User: What is the starting design, and how does it sit? These are the sequences.

Target, a Brevundimonas DUF3297 family protein: MSDTLPDRLSVDPSSPFHDGELLARGIGIRFKGEEKTNVEEYCISEGWVRLALGNRVDRKGKPLTVKLQGPVEAFIKAD

Starting nanobody: EVQLVESGGGVVQPGGSLRLSCVASRISVSIRYMAWYRQTPGNQRDWLATIDSGGNTYYADSVKGRFTVSRDNAKNTVYLQMNSLRPEDTALYYCRDLFGSYWGQGTLVTVSS

Structure prediction before any mutation:
């Protein structure tokens, strides 16, 4: 019943789009046809991914990110 | 390939403490969200704690105040300090880089008298 992936999902537990149960199932992200492994957040309907910028942080200590526009696919990876 | 190896599990009495370790290879724990999960038989894995690349930590309500996630970037290792353990904490414990698909074999924690 709950195997559909959401339109938007974030690894950041402070985000309203965080879902620990879904993240625990192993989720693959493909952006512009290429699998990405450093994704912090995605949104399919708006067509973007948010990527971490290494260990760089903003003035509040939160990881810096960049948002890239393009086609997004999300899928549950089989083990 | 990415490998995450959990260790430090064992048998402990209620109220006891354990520290779990997760040694990573082929990824750097310093630049990623890293998380701990646990699983009991017949259930999906439950999220417990996350540490982000800036060192901020986040906890599920069920473990907040009892568990502490930390990391040692020089050893490429993430830790889960578990205090005030209860029988319901009995589970197989896993670490992950988020959105990654790699699971280790986990480390078993048994809390029983």

Advisor: Numbering each chain sequentially, the binder's Tyr33, Trp47, Thr50 and Tyr58 gather around target Pro13, in a loop. Its framework residues Tyr37, Arg45 and Trp103 meet Ala24 on a target helix, while CDR3's Leu98 and Phe99 cover target Val11. All structures and binding outcomes here are computed, not measured. Each variant is compared with the parent, the best design so far.

User: What does Gly54Ser do in the binder's CDR2?

Advisor: The modelled interface deteriorates sharply, and no reliable pose emerges. The glycine only grazes target Val57 and Gly61. This spot may need glycine's tiny size or its unusual backbone freedom.

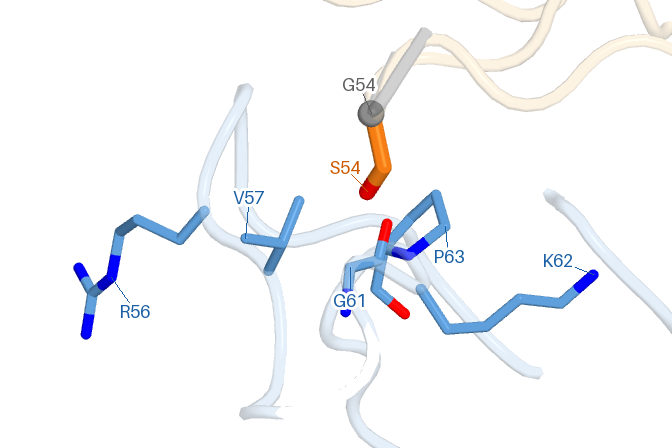
Gly54Ser on the parent's pose near target Val57 and Gly61, with the old side chain gray, the new one orange and target residues blue. Each close-up shows one of several predicted models, with close polar atoms joined by dashes; the text goes by what most predictions agree on, which may be fewer bonds.

User: And Ser30Phe/Tyr58Thr?

Advisor: Again the modelled interface deteriorates badly, leaving the pose uncertain. Ser30 barely reaches target Asn55, whereas Tyr58 lies against target Pro13 and hydrogen-bonds to Lys62. Threonine is probably too short for that job, but either swap could be responsible.

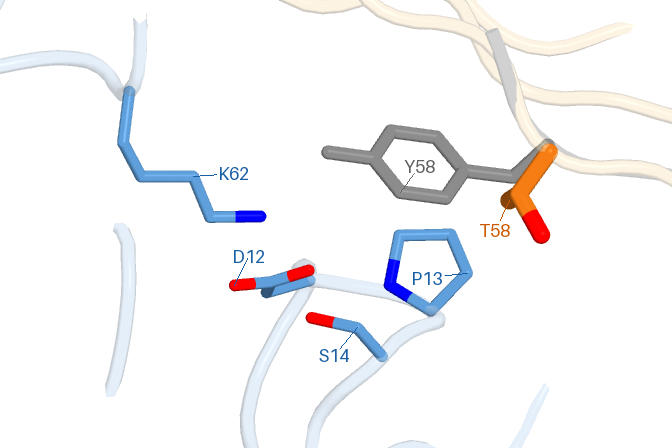
Tyr58Thr on the parent's pose, with target Pro13 and Lys62.

User: What about Asn56Ile, also in CDR2?

Advisor: It causes a large deterioration in the modelled interface, with no dependable placement. Asn56 only brushes target Gly61, so contacts explain little. A branched, nonpolar side chain may disturb the binder's turn.

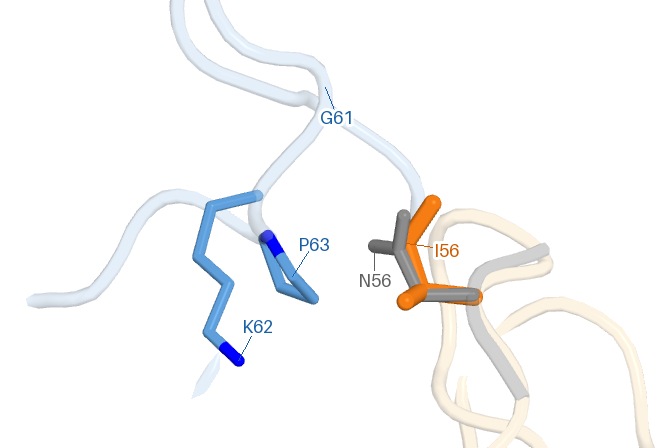
Asn56Ile on the parent's pose, beside target Gly61 and Lys62.

User: How does Gly100Asp fare in CDR3?

Advisor: The modelled interface improves, making this the new parent. The glycine hardly touched target Ile27, while aspartate forms a salt bridge with target Lys77. Binder Tyr37 and Trp47 also gain hydrogen bonds to the target helix, at Gly20 and Glu21, and Phe99 leaves target Leu9, Leu23 and Ile27. The benefit could come from the charge pair or this wider resettling.

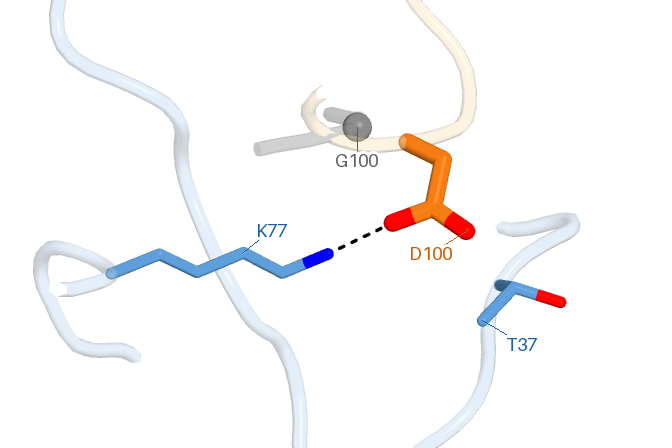
Gly100Asp with target Thr37 and Lys77.

User: What happens with Arg96Phe, at the base of CDR3?

Advisor: This improves the modelled interface and is carried forward. Arginine hydrogen-bonded to the backbone of target Leu23; phenylalanine instead rests against Leu23 and Ala24, a nonpolar patch that plausibly suits a ring better than a charge. Binder Leu98 now reaches target Leu23 too, and Asp100 gains a backbone hydrogen bond to target Lys77.

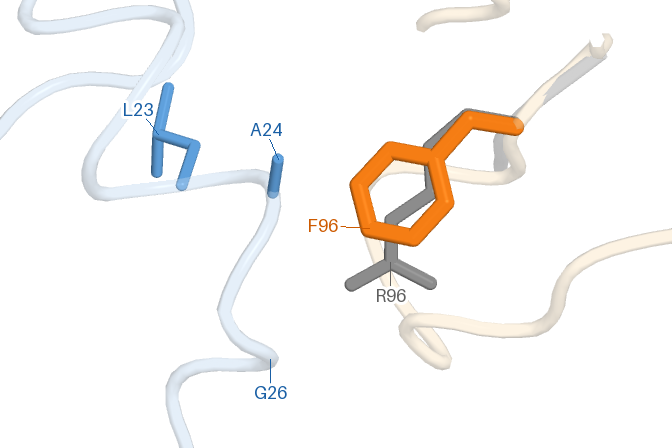
Arg96Phe beside target Leu23, Ala24 and Gly26.

User: And Phe96Trp at the same position?

Advisor: The modelled interface deteriorates greatly. Tryptophan lies against target Gly26 instead of Leu23 and Ala24, and binder Gln44 loses its contact with target Glu21. The double ring seems too large to settle where phenylalanine does.

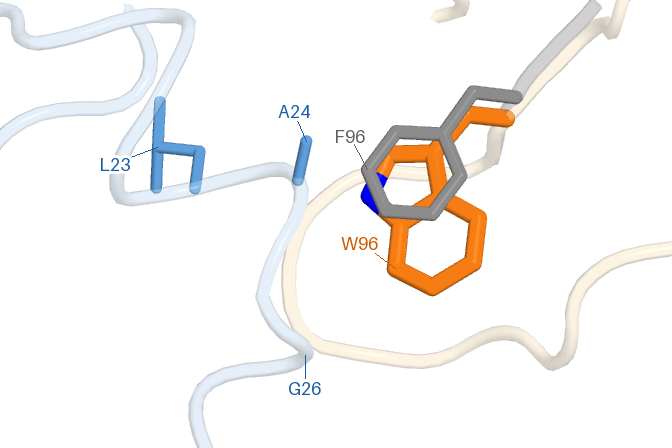
Phe96Trp with target Leu23, Ala24 and Gly26.

User: What comes of Ile31Asp/Asp100Gly?

Advisor: Together they improve the modelled interface, and both enter the parent. Asp31, in CDR1, touches target Gly54 and Asn55 just as isoleucine did, perhaps suiting that polar loop better. The restored Gly100 keeps the hydrogen bond to target Lys77, which uses the binder's backbone and needs no side chain. The contacts don't explain the gain, and neither swap can be credited alone.

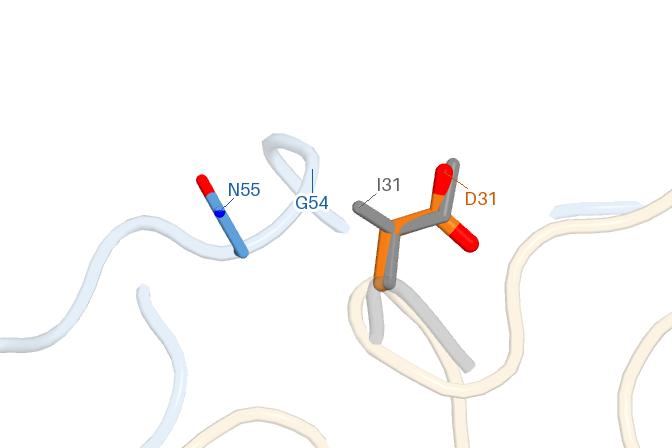
Ile31Asp next to target Gly54 and Asn55.

User: How does Tyr58Trp compare?

Advisor: The modelled interface deteriorates. Tryptophan still covers target Pro13 and Ser14, but the hydrogen bond to Lys62 disappears, as does binder Trp47's contact with target His18. Tyrosine's hydroxyl probably contributes something that extra ring surface cannot replace.

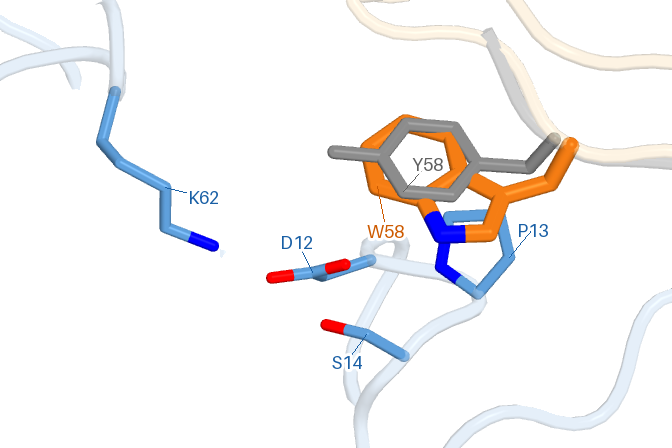
Tyr58Trp with target Pro13, Ser14 and Lys62.

User: And Gly54Leu/Tyr58Leu?

Advisor: A steep deterioration of the modelled interface follows, and the pose shifts. Leu54 presses on target Gly61 and Lys62, while Leu58 meets target Pro13 and His18 without tyrosine's bond to Lys62. Binder Asp52 ends up near target Asp12, where like charges may repel. Both positions have already fared poorly with single swaps, so either could contribute.

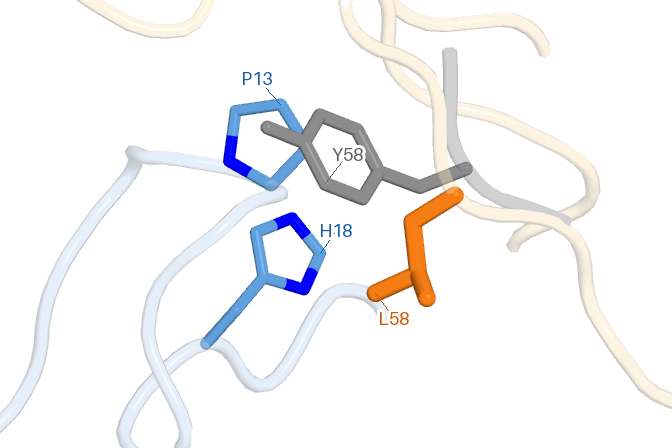
Tyr58Leu near target Pro13 and His18, with the parent laid onto the new pose.

User: What about Thr50Ser/Ser101Thr?

Advisor: The modelled interface deteriorates markedly. Losing a methyl group leaves Ser50 barely in reach of target Pro13, while Thr101 keeps target Lys77 and adds Gly26. Binder Tyr33 also loses its hydrogen bond to target Glu40. Looser packing around the proline is a plausible cause, though neither swap is isolated.

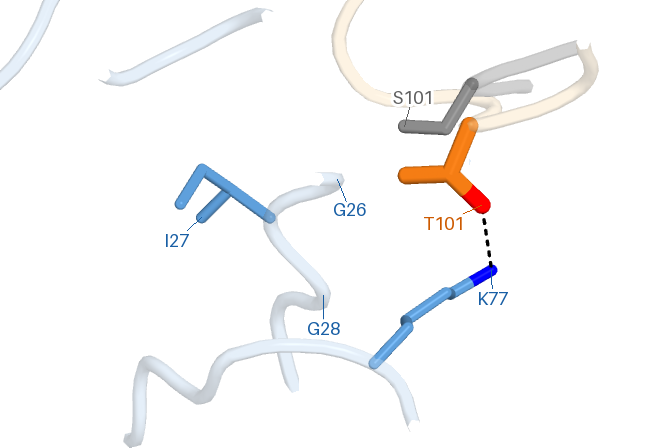
Ser101Thr with target Gly26 and Lys77.

User: What does Asp52Tyr/Phe99Leu do?

Advisor: It makes the modelled interface deteriorate heavily. Asp52 sat against target Pro63; tyrosine reaches Pro13 and Lys62 and hydrogen-bonds to Asp12. Leu99 touches target Val11 and Glu40, giving up phenylalanine's contacts with Thr37, Asn38, Val39 and Ala52. Binder Asn56 and Tyr58 lose their hydrogen bonds to target Gly61 and Lys62.

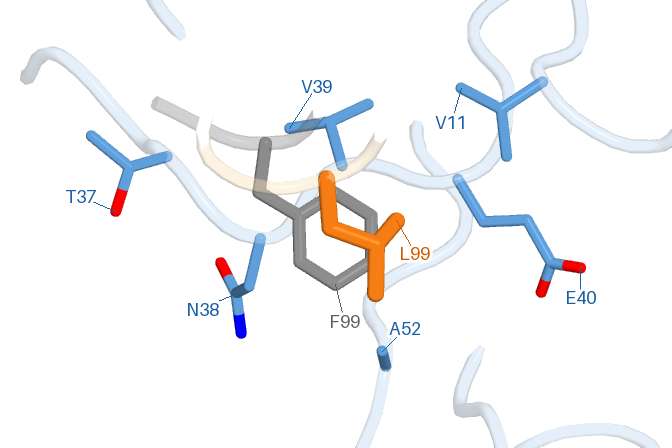
Phe99Leu among target Val11, Thr37, Val39 and Glu40.

User: And Asp52Tyr alone?

Advisor: By itself it is enough for a large deterioration of the modelled interface. Tyrosine makes the same new contacts, and the same bonds from binder Asn56 and Tyr58 vanish. Fresh hydrogen bonds to the backbone of target Lys60 and Gly61 evidently don't compensate. The ring probably crowds its CDR2 neighbours.

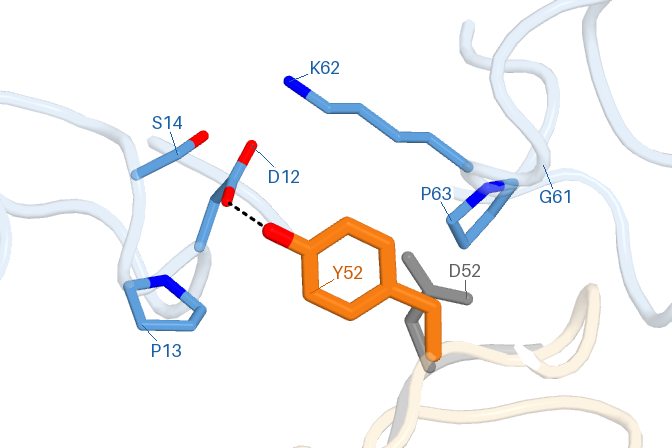
Asp52Tyr with target Asp12, Pro13, Lys62 and Pro63.

User: How about Asp52Trp?

Advisor: Here too the modelled interface deteriorates severely. Tryptophan keeps target Pro63 and adds Lys62, so lost contacts are no explanation. Both aromatic swaps add bulk and remove a negative charge near that lysine, and either effect might matter.

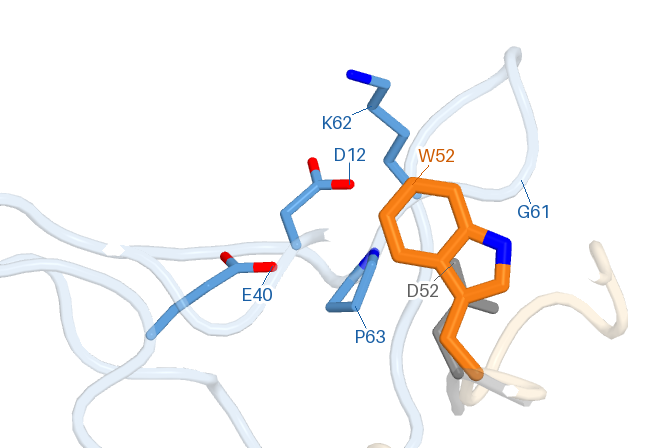
Asp52Trp beside target Lys62 and Pro63.

User: What does Tyr33Phe do in CDR1?

Advisor: The modelled interface is essentially unchanged, so the parent stays. Phenylalanine loses the hydrogen bond to target Glu40 and the contact with Pro13, but still lies against Val11, Asp12, Glu40 and Pro63. The ring appears to matter more than its hydroxyl.

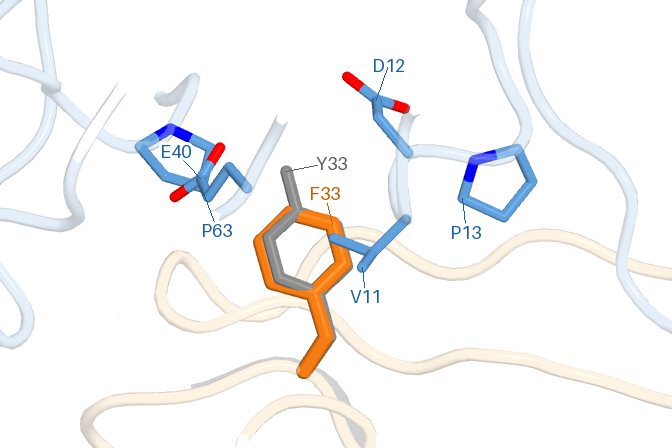
Tyr33Phe with target Val11, Asp12, Pro13, Glu40 and Pro63.

User: And Phe99His?

Advisor: The modelled interface holds about level, and Phe99 remains in the parent. Histidine leaves target Thr37, Asn38, Val39 and Ala52 to hydrogen-bond with Glu40, while binder Tyr33 loses its own bond to that glutamate. A polar contact seems to stand in for the lost packing.

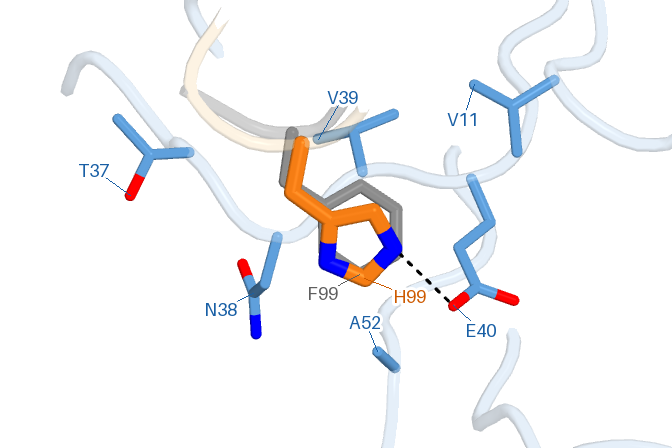
Phe99His near target Thr37, Val39 and Glu40.

User: What is the result of Leu98Phe/Gly100Arg?

Advisor: The pair makes the modelled interface deteriorate. Phe98 touches the same target residues as leucine, Val11 and Leu23. Arg100 meets target Thr37 but lacks the backbone bond to Lys77, and binder Tyr33's bond to target Glu40 goes too. A positive charge may be unwelcome near that lysine, though extra bulk at position 98 could also be responsible.

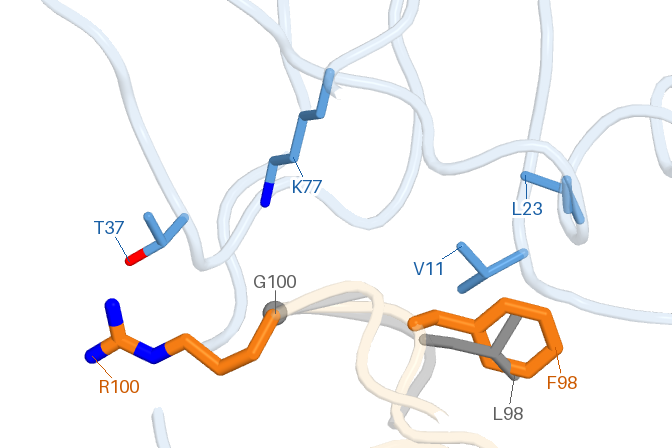
Leu98Phe/Gly100Arg with target Val11, Leu23, Thr37 and Lys77.

User: And Tyr33Trp/Gly54His?

Advisor: The modelled interface deteriorates a great deal. Trp33 retains most of tyrosine's contacts, including the bond to target Glu40, but loses Pro63. His54 sits against target Val57 and Gly61, which glycine merely skimmed. Serine's result makes position 54 a suspect, without clearing the tryptophan.

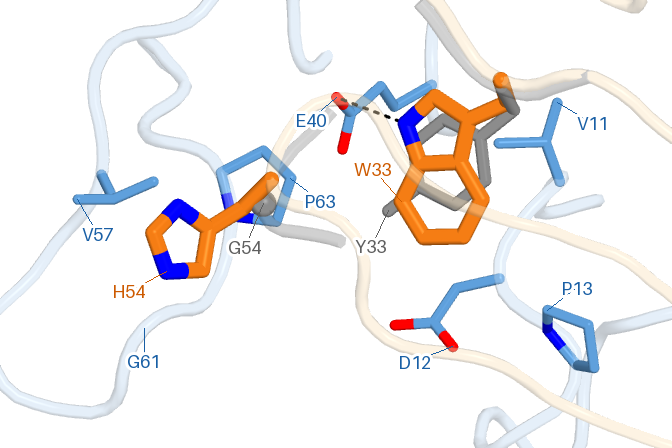
Tyr33Trp/Gly54His with target Val57, Gly61, Glu40 and Pro63.

User: What happens with Phe99Asp?

Advisor: The modelled interface deteriorates. Aspartate gives up phenylalanine's contacts and lands beside target Glu40, and binder Tyr33 loses its bond there. Histidine could hydrogen-bond to that glutamate at no apparent cost, so repulsion between two acids is a likely reason.

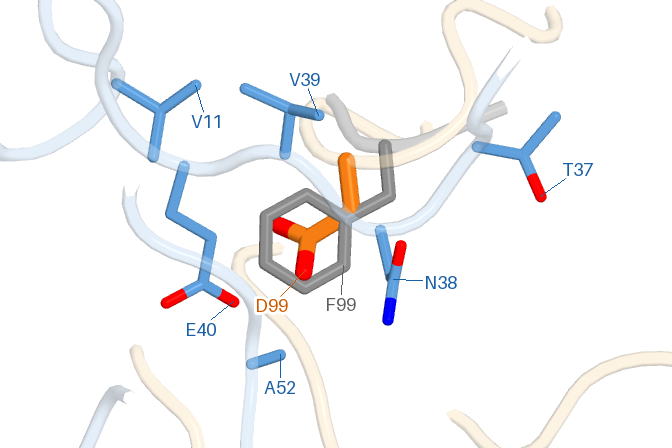
Phe99Asp near target Val39 and Glu40.

User: And Ser101Ala?

Advisor: It leaves the modelled interface much as it was, and the parent is kept. Serine touches target Lys77, whereas alanine touches Gly26, suggesting that the hydroxyl contributes little.

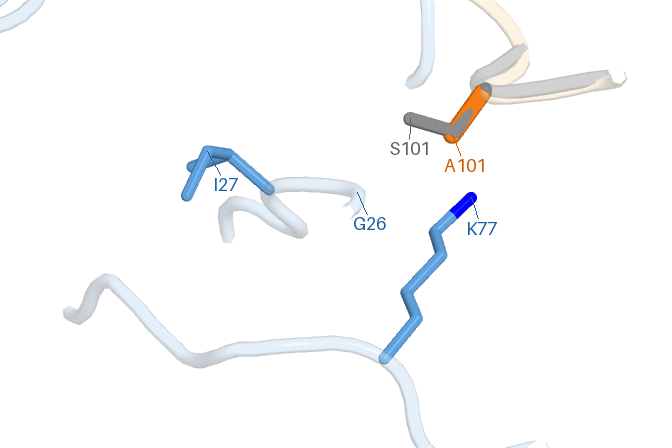
Ser101Ala with target Gly26 and Lys77.

User: Which design comes out best overall?

Advisor: It is the starting nanobody with Ile31Asp/Arg96Phe, position 100 having returned to glycine. Its modelled interface is greatly improved over the start and is predicted with confidence.

Final sequence: EVQLVESGGGVVQPGGSLRLSCVASRISVSDRYMAWYRQTPGNQRDWLATIDSGGNTYYADSVKGRFTVSRDNAKNTVYLQMNSLRPEDTALYYCFDLFGSYWGQGTLVTVSS

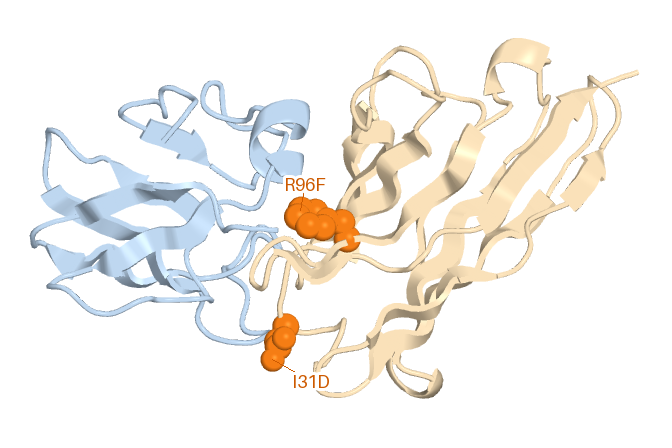
The final complex, with the target pale blue, the binder pale orange and side chains that differ from the start as orange spheres.

User: So what does this target want from a binder?

Advisor: The predictions favor nonpolar cover for target Val11, Leu23 and Ala24, supplied by the binder's Phe96 and Leu98, with framework Tyr37 and Trp103 alongside. At position 96, phenylalanine does better than arginine or tryptophan.

Around target Pro13, they favor keeping binder Trp47 and Thr50, tyrosine or phenylalanine at 33, and tyrosine at 58 for its bond to target Lys62. Facing the target loop from Gly61 to Pro63, CDR2 does best with compact Asp52, Gly54 and Asn56.

Elsewhere on the binder, position 99 accepts phenylalanine or histidine, and 101 serine or alanine. Asp31 and Gly100 are favored as a pair, with the latter's backbone bonding to target Lys77.

The predictions argue against large rings at binder position 52, any of the tried replacements for its Gly54 or Asn56, losing Tyr58, and an acid at 99 beside target Glu40.